# Editing a minibinder against a Bacillales DUF2777 domain-containing protein

The target was a DUF2777 domain-containing protein from Bacillales.

Target sequence: MNRQQRTKLYEFQTRAFTLGTVECINEQWVFFDEETEEASILDEFLHQEIEVLRYKRWKKGVLFENGRIGLADEVISLKNQDSIRMKKHLTFSLERLLDEVNDDAFYQFVTTLNSLQFSIFDCIYCYNHLNFLNDSERKNGVNFIVFDNQECICNVQHHFCYYEKKSDRFEFTLNTGKRLVIEKITPS

Starting minibinder: DETWEVTETSGDKDFTVKIEKKEDGVFLITPDGSVYRVTVDNNDLEAAFKLAMSMAKQSAKFYALEN

Structure prediction before any mutation:
Amino acid sequence: MNRQQRTKLYEFQTRAFTLGTVECINEQWVFFDEETEEASILDEFLHQEIEVLRYKRWKKGVLFENGRIGLADEVISLKNQDSIRMKKHLTFSLERLLDEVNDDAFYQFVTTLNSLQFSIFDCIYCYNHLNFLNDSERKNGVNFIVFDNQECICNVQHHFCYYEKKSDRFEFTLNTGKRLVIEKITPS
Amino acid sequence: DETWEVTETSGDKDFTVKIEKKEDGVFLITPDGSVYRVTVDNNDLEAAFKLAMSMAKQSAKFYALEN
């Protein structure tokens, strides 16, 4: 597994986009988040990649001022009630954790989450103990990550022992009481 | 001991993930040969097998995306 494979796995995660509608109110564009029902000023997302729904297709572009979107070959204007989506960003702690684990641990963590009907974008809390040990020659401890898919909560304990070889064990505990452990078997 | 396979096809290539259910646990084997132990609750082998089947389906799909 390599870095390109990680990128593709990110692209196929569910709930990977913030989806909502826009409306111009008092000469200010407002974004209404469909999931949270929160409103925010659209300019908070200025210069970020954004997708707008046109003719039943998502068109990718960059958000400009005054409700304009720079597409590949043109600039278009938003209309009231337009549907837009923006790719979600992981929290810094989770993003760093995923970058720090090797490809096998990353793969097993994410595929297990997905099999439990969670997305990496469902993360609501991440304590990345490994990041505090980044300069240490010997790294071992436990990370804590919490996911909420709006139906269930999953608590993940990531036991790591990084000395000469990276060793990872993930323990998933659902708020239903179900507990599972995933561990790679290392040949001795 | 019992063995199952989940295969995903992309183009002309097959990507197979194996599951082994043994007395001492349930194991998932990815196409690259990596082996993972799957444990549910206090060693509930049937629950671990069900989870391993779901994981195998996801794993096979992921490996197929590279081709």
């Amino acid at each position: 597994m390599n870095r390109q494979q990680r990128t593709k796995l990110y692209e196929f995660q569910t709930r990977a986009f913030t989806l909502g509608t826009v409306e111009c109110i008092n000469e200010q564009w407002v974004f209404f988040d469909e999931e949270t029902e929160e409103a925010s000023i659209l300019d908070e997302f200025l210069h970020q990649e954004i997708e707008v729904l046109r003719y039943k297709r998502w068109k990718k572009g960059v958000l400009f001022e005054n409700g304009r979107i720079g597409l590949a070959d043109e600039v278009i204007s938003l209309k009231n009630q337009d549907s837009i989506r923006m790719k979600k960003h992981l929290t810094f702690s989770l993003e760093r954790l995923l970058d720090e684990v090797n490809d096998d641990a990353f793969y097993q963590f994410v595929t297990t989450l997905n099999s439990l009907q969670f997305s990496i974008f469902d993360c609501i809390y991440c304590y990345n103990h490994l990041n505090f040990l980044n300069d240490s020659e010997r790294k071992n401890g436990v990370n804590f990550i919490v996911f909420d898919n709006q139906e269930c909560i999953c608590n993940v304990q990531h036991h790591f022992c990084y000395y000469e070889k990276k060793s990872d064990r993930f323990e998933f505990t659902l708020n239903t009481g179900k507990r599972l452990v995933i561990e790679k078997i290392t040949p001795s | 001991d019992e063995t199952w396979e989940v295969t995903e096809t992309s183009g002309d290539k097959d990507f197979t993930v194996k599951i082994e259910k043994k007395e001492d646990g349930v194991f998932l084997i990815t196409p690259d040969g990596s082996v993972y132990r799957v444990t549910v609750d206090n060693n509930d082998l049937e629950a671990a097998f069900k989870l391993a089947m779901s994981m195998a389906k996801q794993s096979a799909k992921f490996y197929a995306l590279e081709n």

All structures and outcomes here were computed rather than measured, with each effect inferred by comparing predicted interfaces.

## Step 1: p.Phe62Val

Phe62, on the binder's helix, lay against target Leu9 and Tyr107. With p.Phe62Val, predicted affinity increased, and this design became the baseline. Val62 kept target Leu9, left Tyr107 and picked up Met1, Gln5 and Phe12. A compact aliphatic side chain probably fitted the target's N-terminal helix better than the ring had.

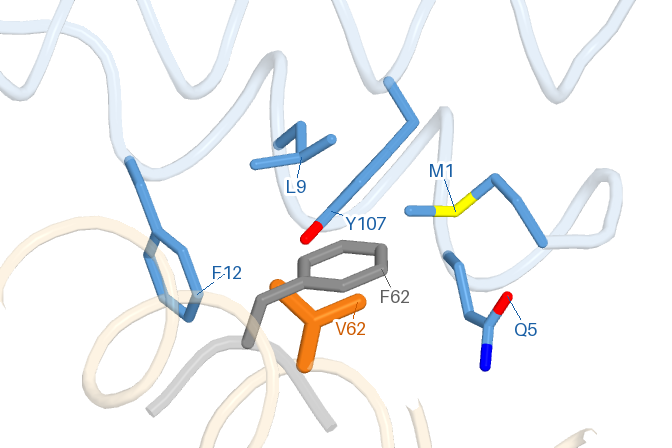
Binder edit p.Phe62Val with target Met1, Gln5, Leu9, Phe12 and Tyr107 (old side chain gray, new one orange, target residues blue). Each close-up shows one of several predicted models, with close polar atoms joined by dashes; only those that persist from model to model count as bonds in the text.

## Step 2: p.Val40Thr and p.Leu65Met

Val40, on the binder's fourth strand, touched target Lys178, while helical Leu65 touched target Lys8 and Phe12. The pair was predicted to be neutral and was not kept. Thr40 only grazed target Arg179 and Leu180. Met65 retained leucine's partners, as might be expected when one flexible hydrophobic residue replaces another.

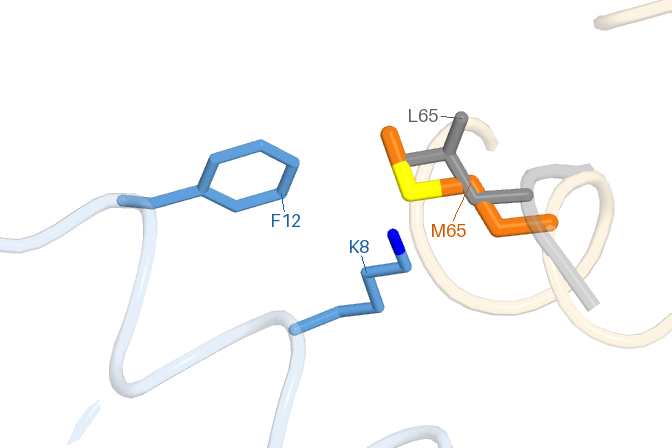
Binder edit p.Leu65Met beside target Lys8 and Phe12.

## Step 3: p.Ser34Trp and p.Thr39Met

On the same binder strand, Ser34 brushed target Asp104 and Lys184, and Thr39 shared a backbone hydrogen bond with target Val181. Predicted binding was reduced, so the baseline stayed. Met39 preserved the backbone bond, and Trp34 leaned on target Asp104, but binder Tyr36 lost its hydrogen bond to that aspartate. The bulky indole may have disturbed its neighbors, though neither edit was tested alone.

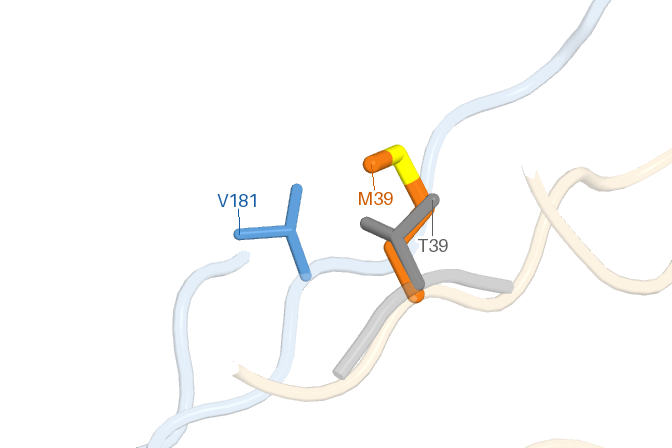
Binder edit p.Thr39Met beside target Val181.

## Step 4: p.Thr16Ile, p.Val35Gln, p.Lys50Asn and p.Val62Ile

Binder Thr16 (second strand) and Lys50 (helix) had no lasting partners on the target. Val35 rested on target Ile185 and paired with its backbone, and Val62 touched target Met1, Gln5, Leu9 and Phe12.

Together the edits were predicted to be beneficial, and all four entered the baseline. Ile16 and Asn50 stayed clear of the target, Gln35 kept valine's interactions, and Ile62 kept its partners except Met1. These contacts did not explain the gain or single out an edit.

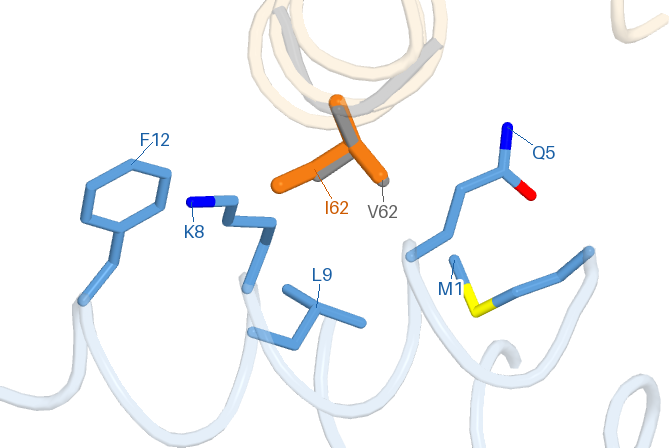
Binder edit p.Val62Ile with target Met1, Gln5, Lys8, Leu9 and Phe12.

## Step 5: p.Asn43Asp

Asn43 sat in a binder loop, without persistent target contact. Predicted binding was unchanged, and the edit was dropped. Asp43 was also out of reach, so its charge presumably had little to attract or repel.

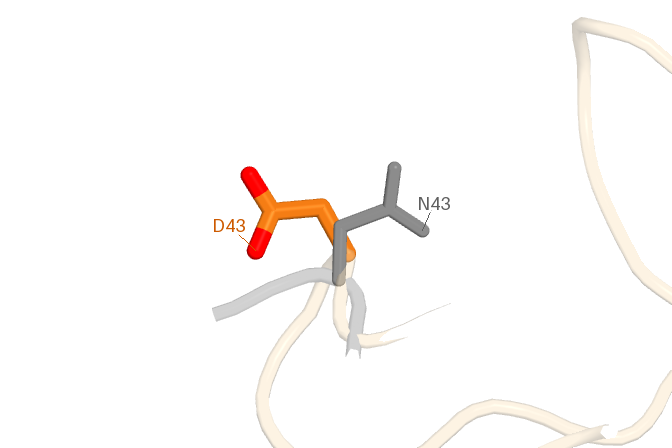
Binder edit p.Asn43Asp, with no target residue near enough to draw.

## Step 6: p.Thr39Trp, p.Ser54Phe, p.Tyr63Leu and p.Glu66Asp

Binder Thr39 paired with the backbone of target Val181. Along the binder's helix, Ser54 hydrogen-bonded to target Ser115, Tyr63 skimmed target Gln5, and Glu66 hydrogen-bonded to target Asn2 and Gln5.

Predicted affinity held steady, and the baseline was retained. Trp39 kept the backbone pairing, Phe54 traded its hydrogen bond for packing against target Asn114 and Ser115, Leu63 remained peripheral, and Asp66 bonded to target Gln4 and Gln5. Gains and losses may have canceled. The tolerance of Trp39 hinted that Trp34 had been the problem in step 3.

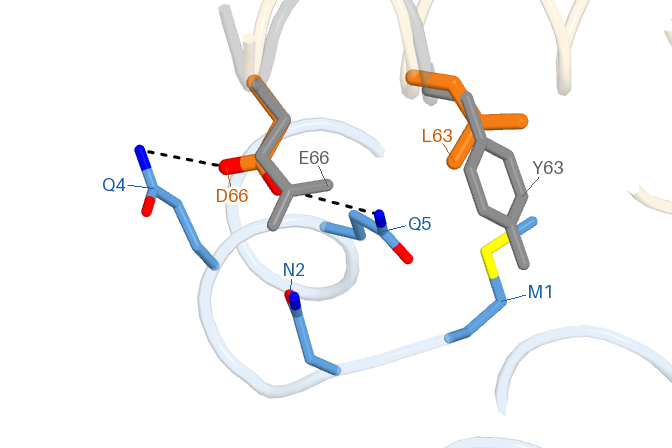
Binder edits p.Glu66Asp and p.Tyr63Leu with target Met1, Asn2, Gln4 and Gln5.

## Step 7: p.Arg37Tyr and p.Ile62Val

Binder strand residue Arg37 made a backbone hydrogen bond and a salt bridge with target Glu183, and touched Ile185. Binder Ile62 contacted target Gln5, Leu9 and Phe12. The combination was predicted to be neutral and was set aside. Tyr37 gave up the salt bridge but kept the other interactions, while Val62 lost target Phe12. Backbone pairing therefore seemed to matter more than charge at position 37.

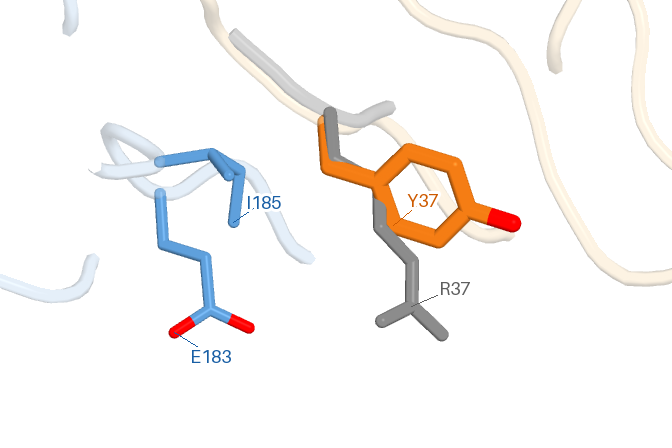
Binder edit p.Arg37Tyr beside target Glu183 and Ile185.

## Step 8: p.Met55Arg and p.Glu66Val

Met55, on the binder's helix, lay against target Thr112 and Ile182, with a backbone hydrogen bond to Ser115. Binder Glu66 hydrogen-bonded to target Asn2 and Gln5.

Predicted affinity decreased sharply, and both edits were discarded. Arg55 touched target Thr111 and Ile182 and hydrogen-bonded to Thr112. Val66 stayed on target Gln5 through packing and a backbone bond. Binder Thr30 and Tyr36 both lost target Tyr107. The likeliest cost was a long, charged side chain in an uncharged patch, although arginine's effect was not isolated.

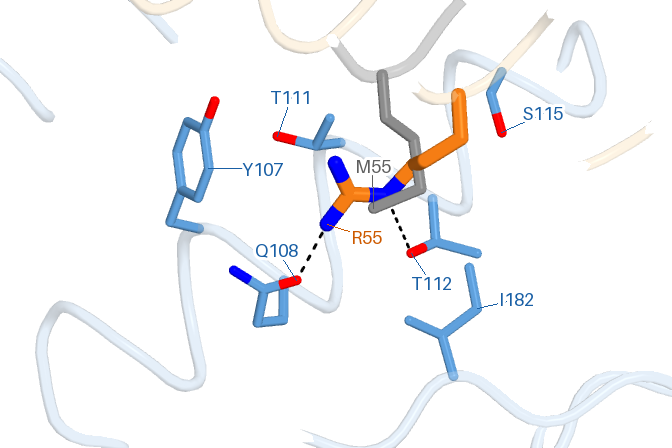
Binder edit p.Met55Arg with target Tyr107, Gln108, Thr111, Thr112, Ser115 and Ile182.

## Step 9: p.Ser34Asp

Binder Ser34 had only glancing contact with target Asp104 and Lys184. Aspartate left predicted binding unchanged and was not adopted. Asp34 formed a salt bridge with target Lys184 but also approached the negative Asp104, so attraction and repulsion may have balanced.

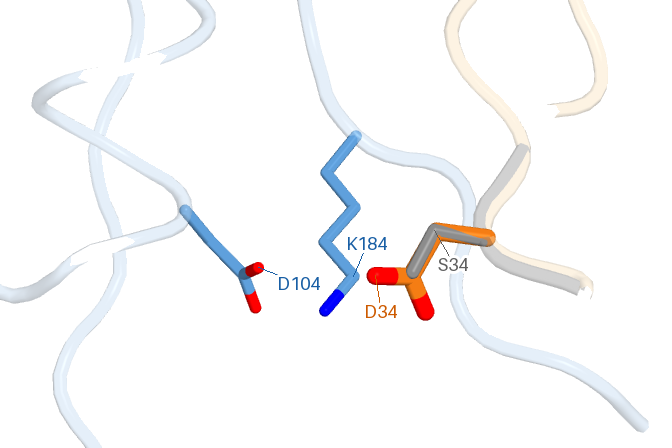
Binder edit p.Ser34Asp with target Asp104 and Lys184.

## Step 10: p.Glu5Thr

Glu5, on the binder's first strand, did not consistently touch the target. Predicted binding was improved, and Thr5 joined the baseline. It made no lasting contact either, but binder Tyr36, Val38 and Thr39 gained contacts with target Ile182, Leu180 and Val181, respectively, while some others disappeared. Threonine suits β-strands and may have adjusted the binder's sheet, but any effect was indirect.

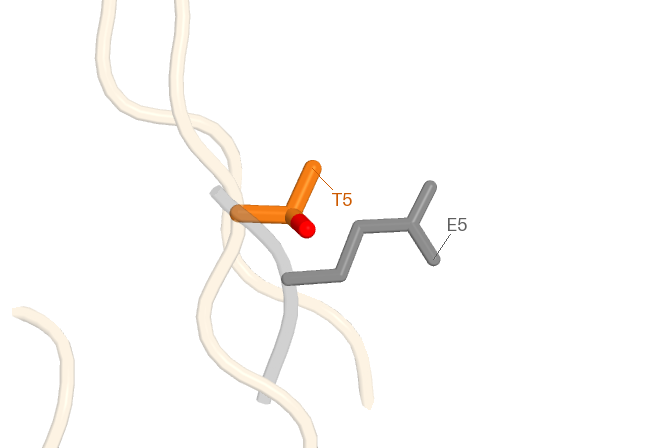
Binder edit p.Glu5Thr, with the old binder overlaid on the new pose and no target residue near enough to draw.

## Step 11: p.Tyr36Glu and p.Ile62Glu

Tyr36, on the binder's fourth strand, rested against target Gln108, Ile182 and Lys184. Binder Ile62 touched target Gln5, Lys8 and Phe12. The pair was predicted to be strongly deleterious and was rejected. Glu36 lost target Lys184, Glu62 merely brushed target Met1, Gln5 and Lys8, and binder Met55 came away from target Tyr107 and Thr111. Replacing hydrophobic packing with carboxylates was probably costly, despite the nearby lysines.

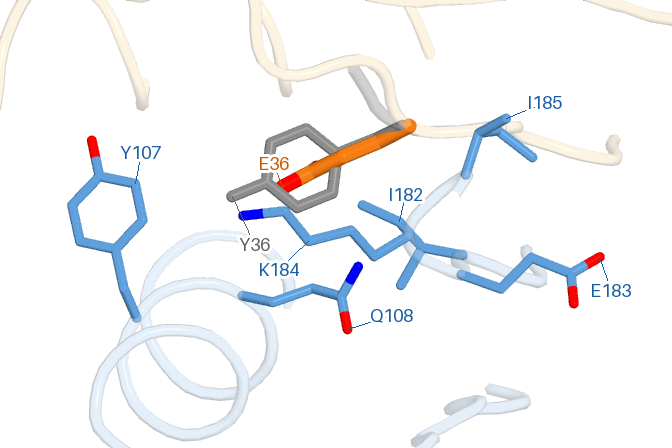
Binder edit p.Tyr36Glu with target Tyr107, Gln108, Ile182, Glu183, Lys184 and Ile185.

## Step 12: p.Tyr36Glu

Here binder Tyr36, with the same target partners Gln108, Ile182 and Lys184, was edited alone. Predicted binding was greatly reduced, and tyrosine stayed. Glu36 held only target Ile182, and binder Met55 again lost target Tyr107. This edit was thus sufficient for a large loss, probably because it put a charge against nonpolar surface. The separate cost of Glu62 remained unknown.

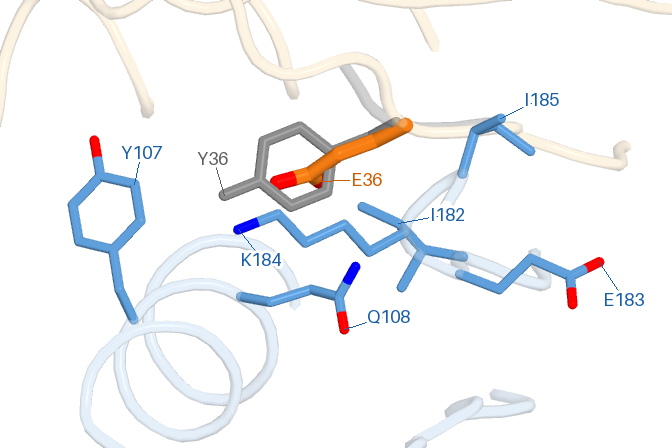
The single binder edit p.Tyr36Glu with target Tyr107, Gln108 and Ile182 through Ile185.

## Step 13: p.Ala48Leu and p.Gln58Met

On the binder's helix, Ala48 lay away from the target, whereas Gln58 touched target Leu9 and Thr111 and hydrogen-bonded to Thr111 and Asn114. Predicted affinity increased, and both edits were carried forward.

Leu48 remained outside the interface. Met58 gave up the hydrogen bonds and nestled among target Leu9, Tyr107, Val110 and Thr111. This largely hydrophobic site plausibly preferred a flexible nonpolar chain to an amide, though Leu48 could have helped from within the binder.

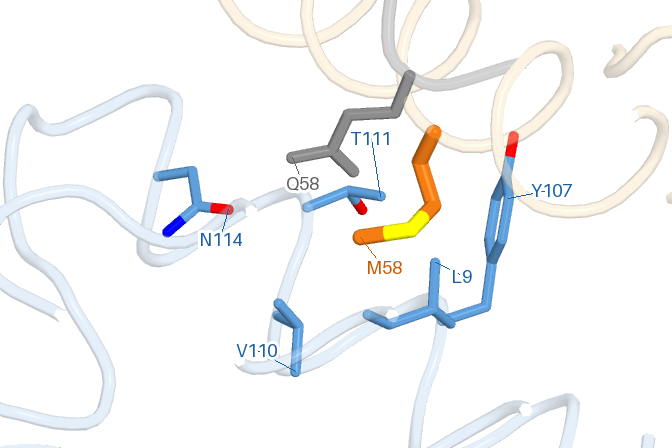
Binder edit p.Gln58Met with target Leu9, Tyr107, Val110, Thr111 and Asn114.

## Step 14: p.Glu66Ile

By this point Glu66, at the end of the binder's helix, only grazed target Met1 and Gln5. The edit was predicted to be neutral and was not kept. Ile66 was equally marginal, suggesting that little depended on this side chain.

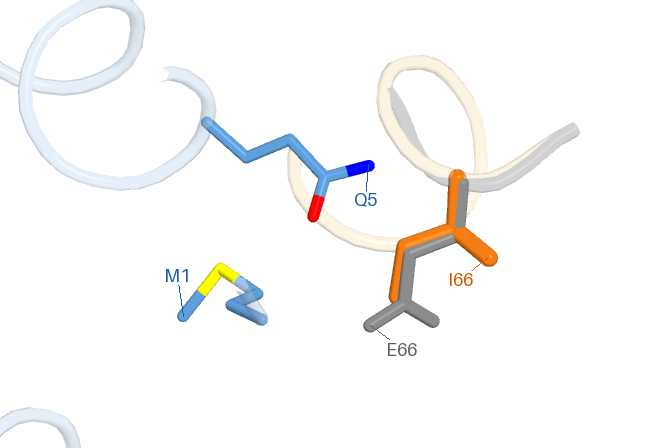
Binder edit p.Glu66Ile near target Met1 and Gln5.

## Step 15: p.Glu66Met

The same binder glutamate, loosely touching target Met1 and Gln5, was changed to methionine. Predicted binding was unchanged, leaving the baseline in place. Met66 found no firmer contact. Tolerance here pointed further toward Arg55 in step 8, although Glu66 had been hydrogen-bonded in that earlier baseline.

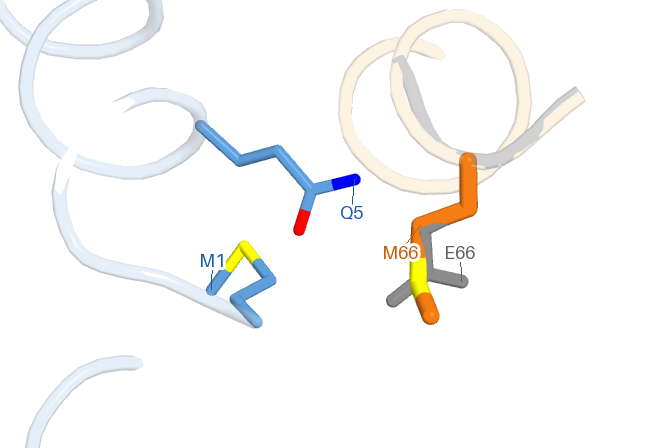
Binder edit p.Glu66Met near target Met1 and Gln5.

## Step 16: p.Thr30Ile, p.Gln35Asp, p.Arg37Met and p.Met58Ile

Thr30, on the binder's third strand, touched target Tyr107. Binder Gln35 and Arg37 paired with the backbones of target Ile185 and Glu183, respectively, and Met58 sat among target Leu9, Tyr107, Val110 and Thr111.

The set was predicted to be deleterious and was dropped. The binder shifted on the target. Asp35 and Met37 kept their backbone bonds, but Asp35 came near the like-charged target Asp104. Ile30 lost target Tyr107, and Ile58 moved toward target Phe12, Thr111 and Asn114. Repulsion and poorer packing around Tyr107 could both have contributed.

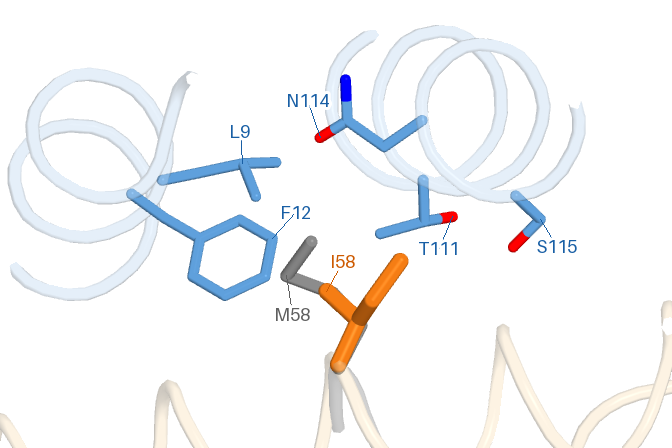
Binder edit p.Met58Ile with target Leu9, Phe12, Thr111, Asn114 and Ser115, the old binder overlaid on the new pose.

## Step 17: p.Tyr36Val

Binder Tyr36 now touched target Tyr107, Gln108, Ile182, Glu183 and Lys184. With valine, predicted affinity stayed about the same, so the baseline stood. Val36 kept all these partners except Tyr107. Set against glutamate, this suggested that the position needed nonpolar bulk but could do without a ring.

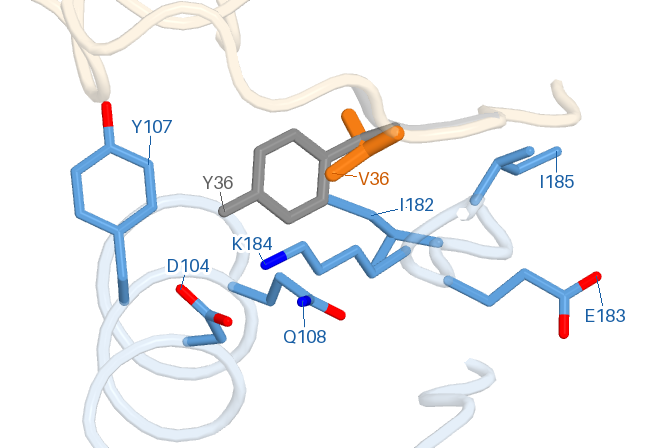
Binder edit p.Tyr36Val with target Asp104, Tyr107, Gln108 and Ile182 through Ile185.

## The best design and what the target wants

The step 13 design was the best overall, with a confidently modelled interface and predicted binding far better than at the start. It carried p.Glu5Thr, p.Thr16Ile, p.Val35Gln, p.Ala48Leu, p.Lys50Asn, p.Gln58Met and p.Phe62Ile.

Final sequence: DETWTVTETSGDKDFIVKIEKKEDGVFLITPDGSQYRVTVDNNDLEALFNLAMSMAKMSAKIYALEN

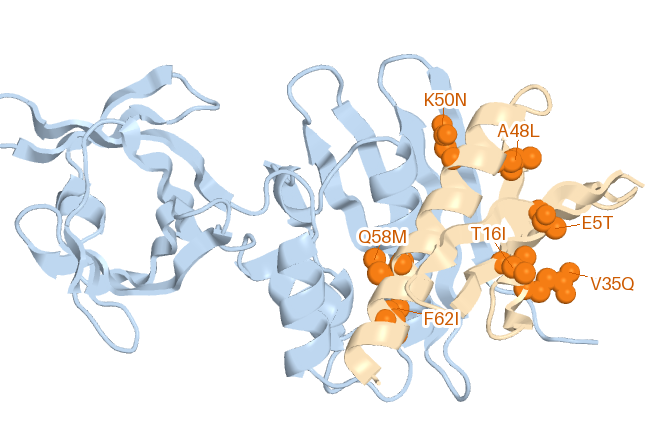
The final complex, with the target pale blue, the binder pale orange and side chains differing from the start as orange spheres.

The predictions favored a binder strand paired with the target's C-terminal segment, with positions 35, 37 and 39 bonding to the backbones of target Ile185, Glu183 and Val181. Those bonds survived varied side chains. Between them, binder position 36 favored a hydrophobic residue, tyrosine or valine, and Val38 covered target Leu180 and Ile182.

On the binder's helix, the predictions favored nonpolar side chains against the target's helices: Leu51 and Met55 around Thr111, Met58 among Leu9, Tyr107 and Val110, and valine or isoleucine at 62 near Leu9. Binder Ser59 added a hydrogen bond to target Tyr107. Positions 43 and 66 looked permissive, and salt bridges from 34 or 37 brought no evident benefit.

The clearest thing to avoid was glutamate at binder position 36. With less certainty, since they came alongside other edits, the predictions also disfavored arginine at 55, tryptophan at 34 and changes that loosened packing around target Tyr107.